Biochemist: The target is ribosome hibernation promoting factor from an Opitutae bacterium: MKNNLIISGLHLDLTVPLKKLVHDKMEKIFKHQEKIIRARIELDHDARSSSHQNEFTAKGHLELKGATITISSSSENMYKSIDDLIEKLDRGLRRRARLRRVKRKQHSLQDLPTAA

The starting nanobody, numbered sequentially along its chain, is: QVQLVESGGGSVQAGGSLRLSCAASGSSVSNYAMGWFRQAPGKEREGVAALSGDGSITYYANSVKGRFTVSLDNAKNTVYLQMNSLKPEDTALYYCAAENDPDAGDIDENAVDYWGQGTQVTVSA

The two are predicted to dock like this:
Amino acid sequence: MKNNLIISGLHLDLTVPLKKLVHDKMEKIFKHQEKIIRARIELDHDARSSSHQNEFTAKGHLELKGATITISSSSENMYKSIDDLIEKLDRGLRRRARLRRVKRKQHSLQDLPTAA
Amino acid sequence: QVQLVESGGGSVQAGGSLRLSCAASGSSVSNYAMGWFRQAPGKEREGVAALSGDGSITYYANSVKGRFTVSLDNAKNTVYLQMNSLKPEDTALYYCAAENDPDAGDIDENAVDYWGQGTQVTVSA
């Protein structure tokens, strides 16, 4: 399936190696069972930050069926911000899948397990 | 441990705006993922918008994206829902909700730990 991923940069040069890094790390995000209609990754370098912990921001917009999730991560290093963003996206998608399974189980709480 | 009180509901004509407030007490909103749900007559309650405790994660139902904005004021310990371009189908009882996991990516009704009592929003044609 063609992955619908858009990568952009603000206040930084979006080099080919950086694009490839984001593409490669997003592979595990697109492996999730839930269909991702579009993913947009925005990378920003704020050289004016008074502390290094907000110097590099990676923001992700995941358009899903019925909802859109936006995650932002900032740190002193763009690679750290990207890694943190990817981990938050992955965790959020895993959580959505688990909660939907719990919801189905709760709707059948009155039914005894067939193995019992 | 958090108590949630909504306000700002009311009646408005289609195309209008309202801002809902959810004042929290007993604990900081930053300890929770905070969100807004709504329930129209005869329908299941649905998630509308949410944000993580540090504001780094936001969620919008596609039916409200671009029209509604969720935000946080830590100094007032209050979560807001700015509702613009209101439509009759936005008519519902709106609930503020908190989940103990502040890093949640969205708020599912089954994961909510604390609910407000709700504020009515009515949008006339």

Structural biologist: All the structures and binding effects we discuss are computed, and none has been tested by experiment.

Biochemist: What does E99Q/A104L do in the binder's CDR3?

Structural biologist: It comes out ahead in the prediction and becomes the incumbent, the design that further substitutions build on. E99 forms a salt bridge with target R95, whereas Q99 only grazes it. A104 rests against R95 alone, while L104 also reaches R91 and G92 on the same helix. Elsewhere, binder G105 gains a backbone hydrogen bond to R95, binder I57 meets target K88, and binder I107 replaces Y59 against target A67. Leucine may usefully cover the nonpolar stems of the arginines, but neither substitution can be credited separately.

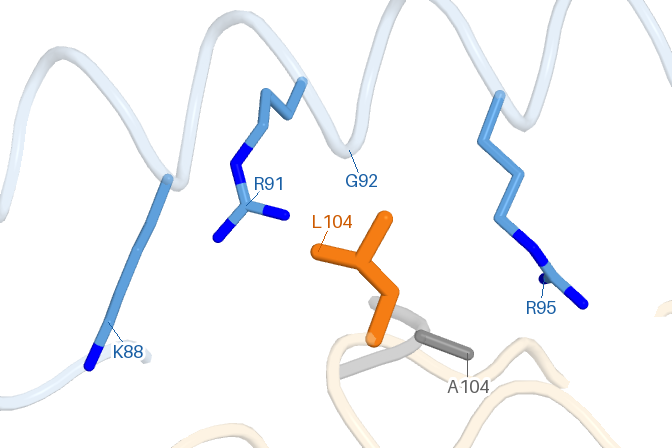
A104L is shown with the old side chain in gray, the new one in orange, and target K88, R91, G92 and R95 in blue. Only one of the repeated predictions is pictured each time, with dashes for its possible hydrogen bonds; some don't hold up in repeat predictions, and the text doesn't count them.

Biochemist: How about I57V, in CDR2?

Structural biologist: This candidate is predicted to bind more tightly, so it takes over as the incumbent. Isoleucine touches both I71 on a target strand and K88 on the helix. Valine, one carbon smaller, keeps only I71. The lost contact doesn't explain the gain, though the shorter branched side chain may fit more easily beside the strand.

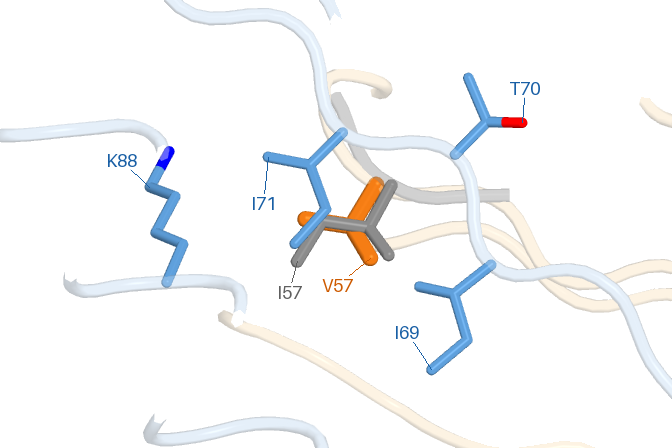
I57V is shown beside target I69, T70, I71 and K88.

Biochemist: And A111F, in CDR3?

Structural biologist: It comes out about level, and the incumbent stays. Alanine lies against target L99, and phenylalanine extends that contact to R95. Binder N62 also gains a hydrogen bond to the backbone of target K65, and binder D108 a salt bridge with target K103. These extra contacts bring no clear predicted benefit.

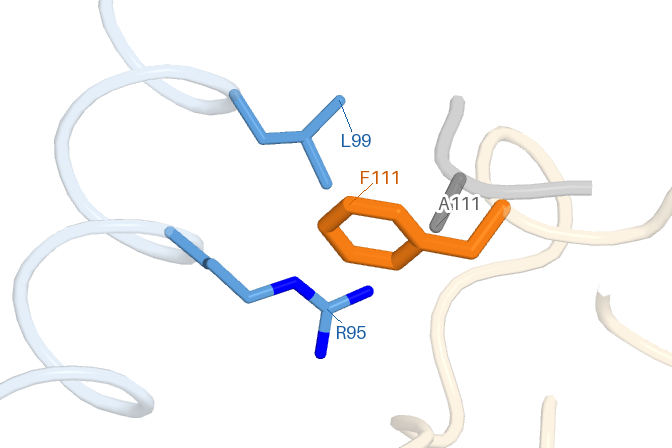
A111F is shown with target R95 and L99.

Biochemist: What happens with V57I/A111H?

Structural biologist: The pair falls far behind in the prediction. In the incumbent, V57 touches target I71 and A111 touches target L99, but this candidate cannot be placed reliably, so its contacts are unknown. Restoring isoleucine reverses an earlier gain, although this comparison alone cannot divide the loss between the two substitutions.

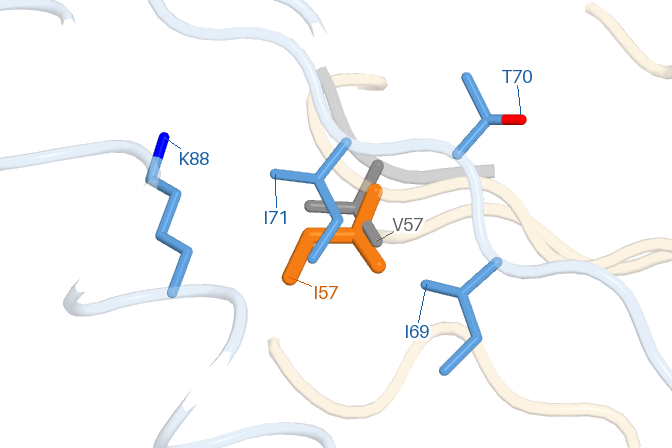
V57I is shown near target I69, T70, I71 and K88.

Biochemist: And A111H by itself?

Structural biologist: It is expected to be a much weaker binder, so histidine alone is enough for a large loss. Alanine's contact with target L99 gives way to an uncertain binding arrangement. Size is an unlikely explanation, because phenylalanine is tolerated. Perhaps the polar imidazole is poorly suited to lying against leucine.

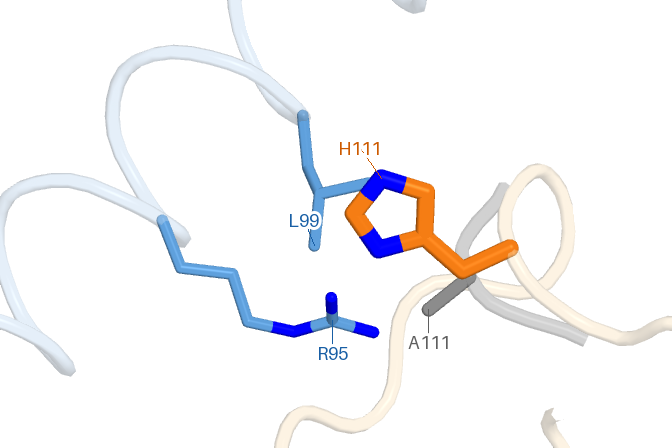
A111H is overlaid on the earlier design's pose, with target R95 and L99.

Biochemist: What about D103S, also in CDR3?

Structural biologist: That makes a poorer predicted binder. Aspartate only brushes target R91, while serine forms a hydrogen bond to it. However, target R95 loses both its salt bridge with binder D101 and its hydrogen bond from the backbone of binder G105. My inference is that the loop shifts, giving up more at R95 than it gains at R91.

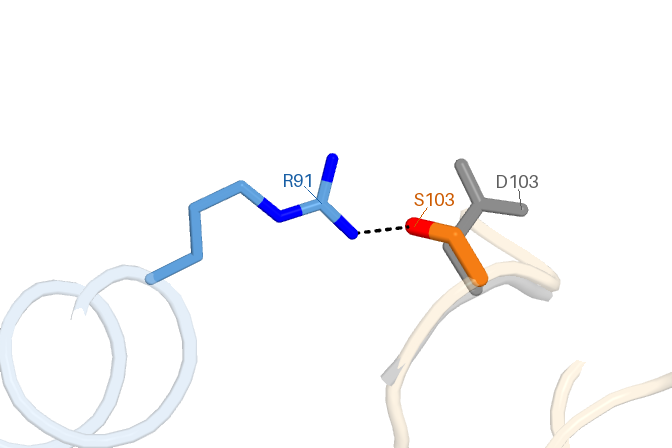
D103S is shown next to target R91.

Biochemist: Back in CDR2, how does V57T fare?

Structural biologist: It is far inferior by the score. Threonine has nearly the shape of valine and still touches target I71, but it puts a hydroxyl where there was a methyl. Partly burying that polar group beside isoleucine is probably costly. The backbone hydrogen bond from binder G105 to target R95 also disappears.

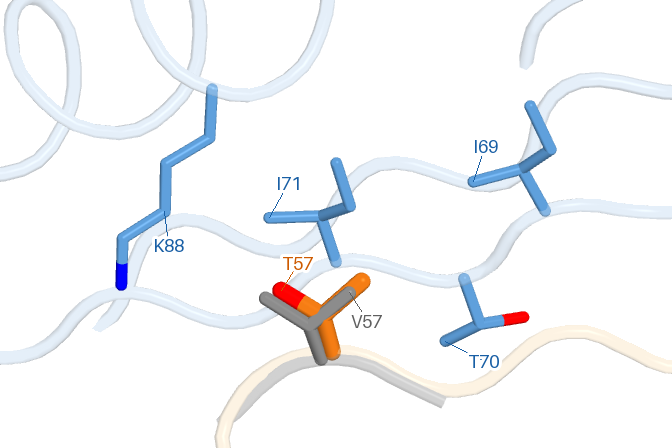
V57T is shown with target I69, T70, I71 and K88.

Biochemist: What does D101N do in CDR3?

Structural biologist: The candidate is predicted to bind much more weakly. In the incumbent, D101 lies against target R95 and forms a salt bridge with it, while the asparagine version has no dependable placement. Since asparagine keeps roughly the size and removes the charge, the negative charge is probably what matters here.

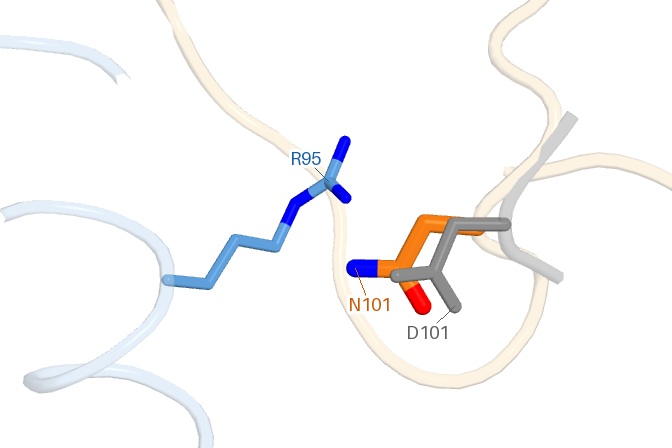
D101N is overlaid on the earlier design's pose beside target R95.

Biochemist: And the CDR2 pair S56K/Y59T?

Structural biologist: It comes out far behind in the prediction. S56 makes a backbone hydrogen bond with target S72 and also bonds to target K88, while Y59 rests on target I69. The new complex is too uncertain to read. Lysine might be repelled by K88, and threonine might cover I69 poorly, but the two effects cannot be separated.

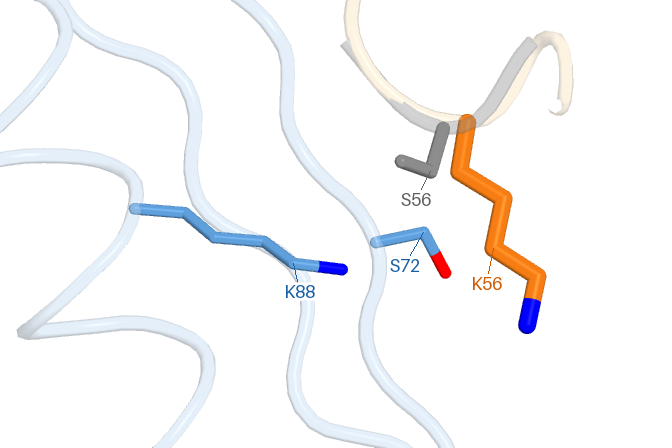
S56K is shown with target S72 and K88.

Biochemist: How about Y59L/N110V, spanning CDR2 and CDR3?

Structural biologist: This is a much poorer predicted binder. Leucine keeps the tyrosine's contact with target I69, and valine keeps the asparagine's contact with target K103 while adding L99. Binder D108 leaves L99 for a salt bridge with K103, and binder G105 loses its backbone bond to target R95. That rearrangement in CDR3 may contribute, but the contacts don't clearly explain so large a loss or assign it to either substitution.

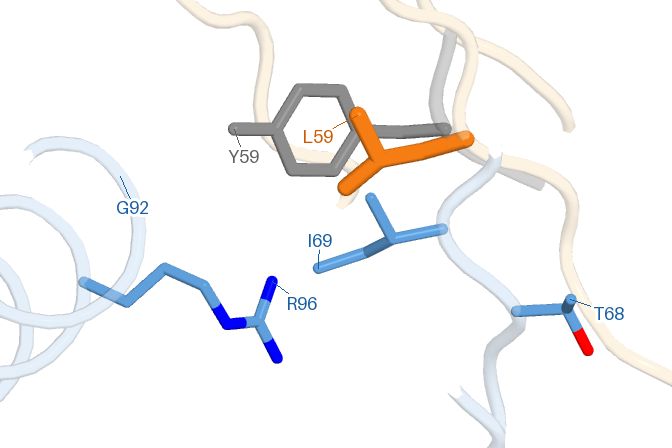
Y59L is shown among target T68, I69, G92 and R96.

Biochemist: What comes of G105E, in CDR3?

Structural biologist: Much weaker binding is predicted. Glycine's backbone forms a hydrogen bond with target R95, and with glutamate no trustworthy arrangement emerges. An acid might seem attractive beside an arginine-rich helix, but there may be no room for it, or the loop may need a backbone shape that glycine adopts most easily.

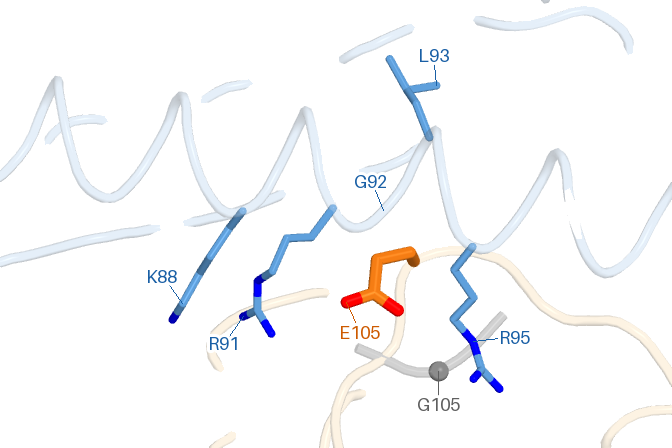
G105E is overlaid on the earlier design's pose near target K88, R91, G92, L93 and R95.

Biochemist: And V57S/G105F?

Structural biologist: By the score, it is far inferior to the incumbent. The original residues contact target I71 and R95, respectively, and their replacements cannot be located with confidence. Serine offers less nonpolar surface to the strand, while phenylalanine could crowd the helix. Either or both could be responsible.

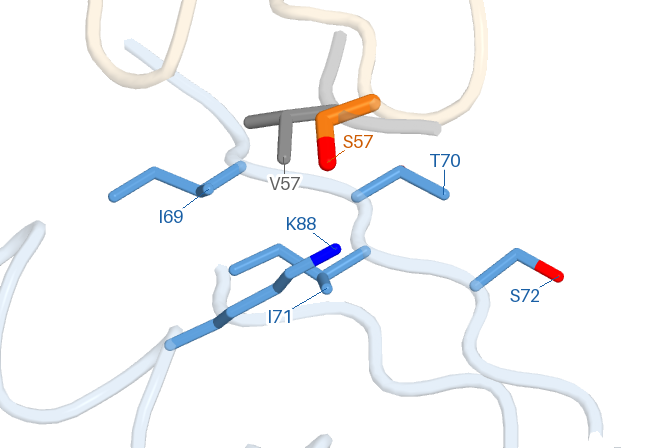
V57S is overlaid on the earlier design's pose with target I69, T70, I71, S72 and K88.

Biochemist: What about G105E/D108E?

Structural biologist: It too is expected to be a much weaker binder. In the incumbent, G105 bonds to target R95 and D108 lies against target L99, but the candidate's contacts are unresolved. G105E already causes a large loss alone, so all we learn about the longer acid at binder position 108 is that it offers no rescue.

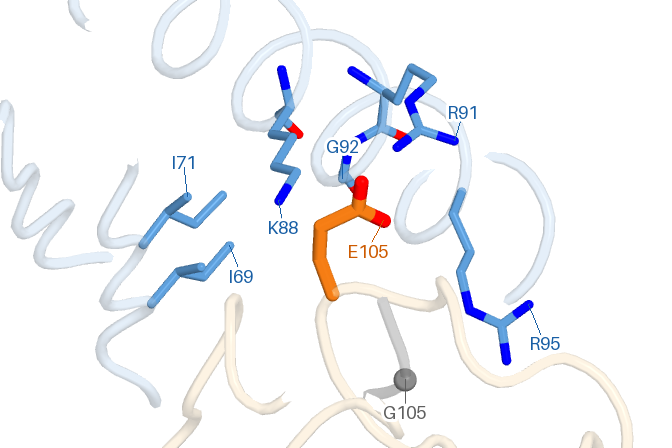
G105E is overlaid on the earlier design's pose among target I69, I71, K88, R91, G92 and R95.

Biochemist: How does G105A compare with the incumbent?

Structural biologist: It lands far behind in the prediction. Adding just a methyl to the glycine that bonds to target R95 leaves the binder without a reliable position. Because alanine is small and neutral, neither charge nor great bulk accounts for all the results here. A tight space or a need for glycine's backbone freedom would fit them all.

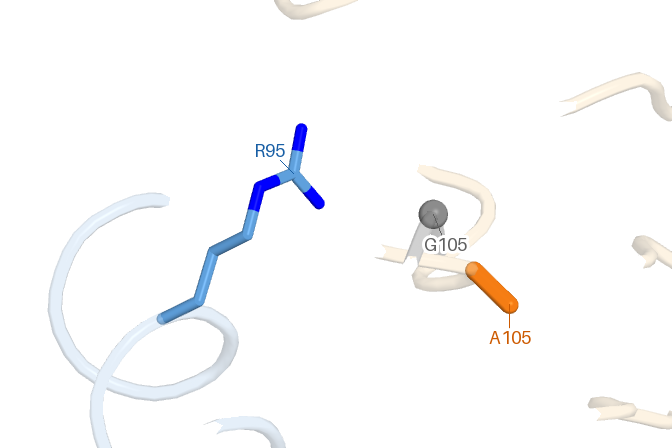
G105A is shown beside target R95.

Biochemist: What does S56T do in CDR2?

Structural biologist: It gives a better predicted binder and becomes the incumbent. Threonine keeps serine's backbone pairing with target S72 but drops the hydrogen bond to target K88, so the contacts alone don't explain the gain. Threonine's branched side chain favors an extended backbone, which might steady the pairing with the target strand.

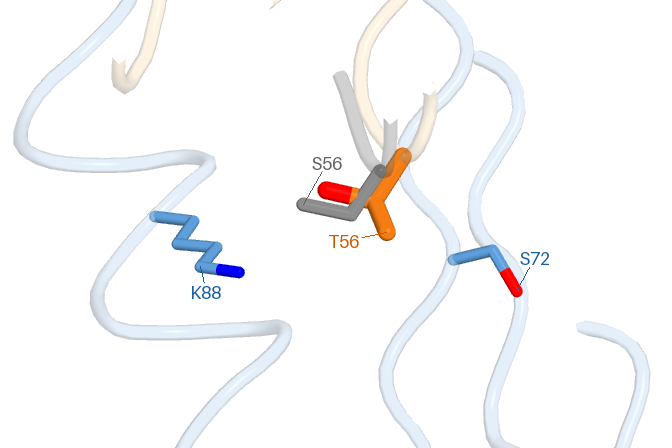
S56T is shown with target S72 and K88.

Biochemist: And T58K, further along CDR2?

Structural biologist: That candidate is predicted to bind more weakly. Both residues make the same backbone hydrogen bond with target T70, and binder T56 even gains a bond to target K88. The cause isn't evident from those contacts. Lysine may support the strand shape less well, or its charge may be unwelcome near this basic surface.

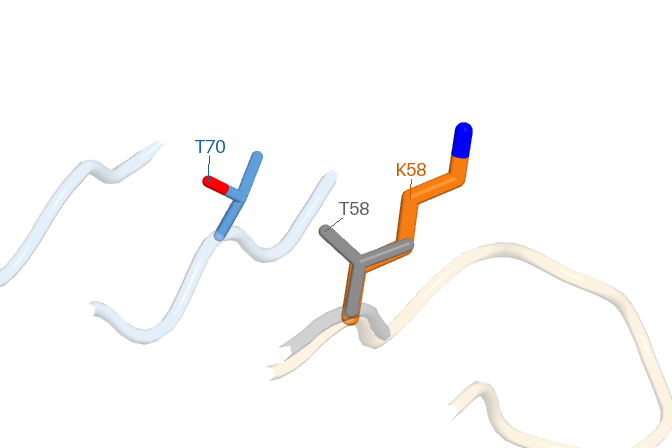
T58K is shown next to target T70.

Biochemist: What happens with T58L/D106E?

Structural biologist: The pair is far inferior by the score. T58 pairs with the backbone of target T70, while D106 in CDR3 forms a salt bridge with target R96 and touches target L99. The candidate's placement is too doubtful to show what survives. Leucine could unsettle the strand, and glutamate's extra length could misplace the charge, but neither is examined alone.

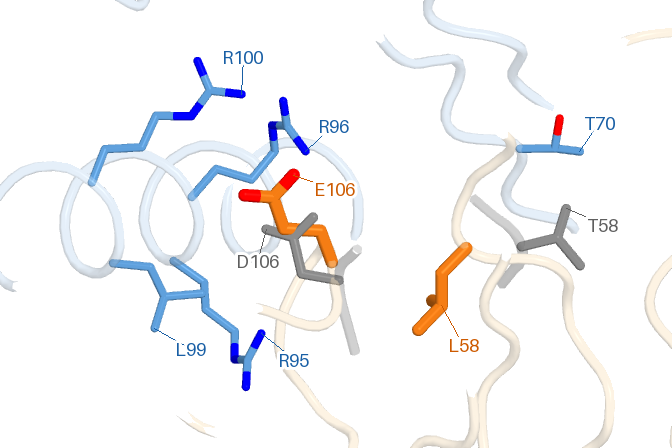
T58L/D106E is overlaid on the earlier design's pose with target T70, R95, R96, L99 and R100.

Biochemist: Which design is best overall?

Structural biologist: The incumbent carrying S56T/I57V/E99Q/A104L. It comes out far ahead of the starting nanobody in the prediction, with moderate confidence in its modeled interface. Its sequence is: QVQLVESGGGSVQAGGSLRLSCAASGSSVSNYAMGWFRQAPGKEREGVAALSGDGTVTYYANSVKGRFTVSLDNAKNTVYLQMNSLKPEDTALYYCAAQNDPDLGDIDENAVDYWGQGTQVTVSA

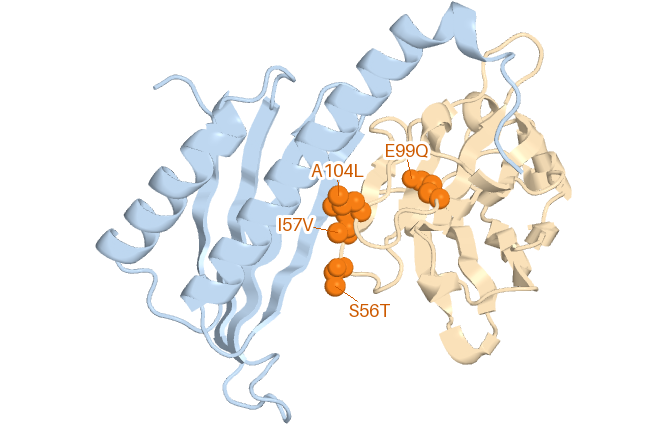
The final complex is shown with the target in pale blue, the binder in pale orange, and side chains that differ from the start as orange spheres.

Biochemist: So what does this target want from a binder?

Structural biologist: The predictions favor a binder that engages both a strand and the neighboring basic helix. Along the strand, binder T56, T58 and Y60 pair backbone to backbone with target S72, T70 and T68. Binder V57 and Y59 cover target I71 and I69, and framework N62 bonds to target L64, G66 and T68. Threonine is favored at binder positions 56 and 58, and a compact nonpolar valine at 57.

On the helix, the predictions favor aspartates at binder positions 101 and 106, facing target R95 and R96. Binder L104, favored together with Q99, covers target R91 and G92, while binder D108 and A111 lie against target L99. Binder position 105 is best left as glycine, even though its hydrogen bond is not among the final model's contacts.

They argue against any side chain at binder position 105, a polar one at 57, lysine at 58, histidine at 111, or removing the acid at 101 or 103. Added contacts alone are a poor guide here, since predicted binding can improve when a contact is lost and worsen when one is gained.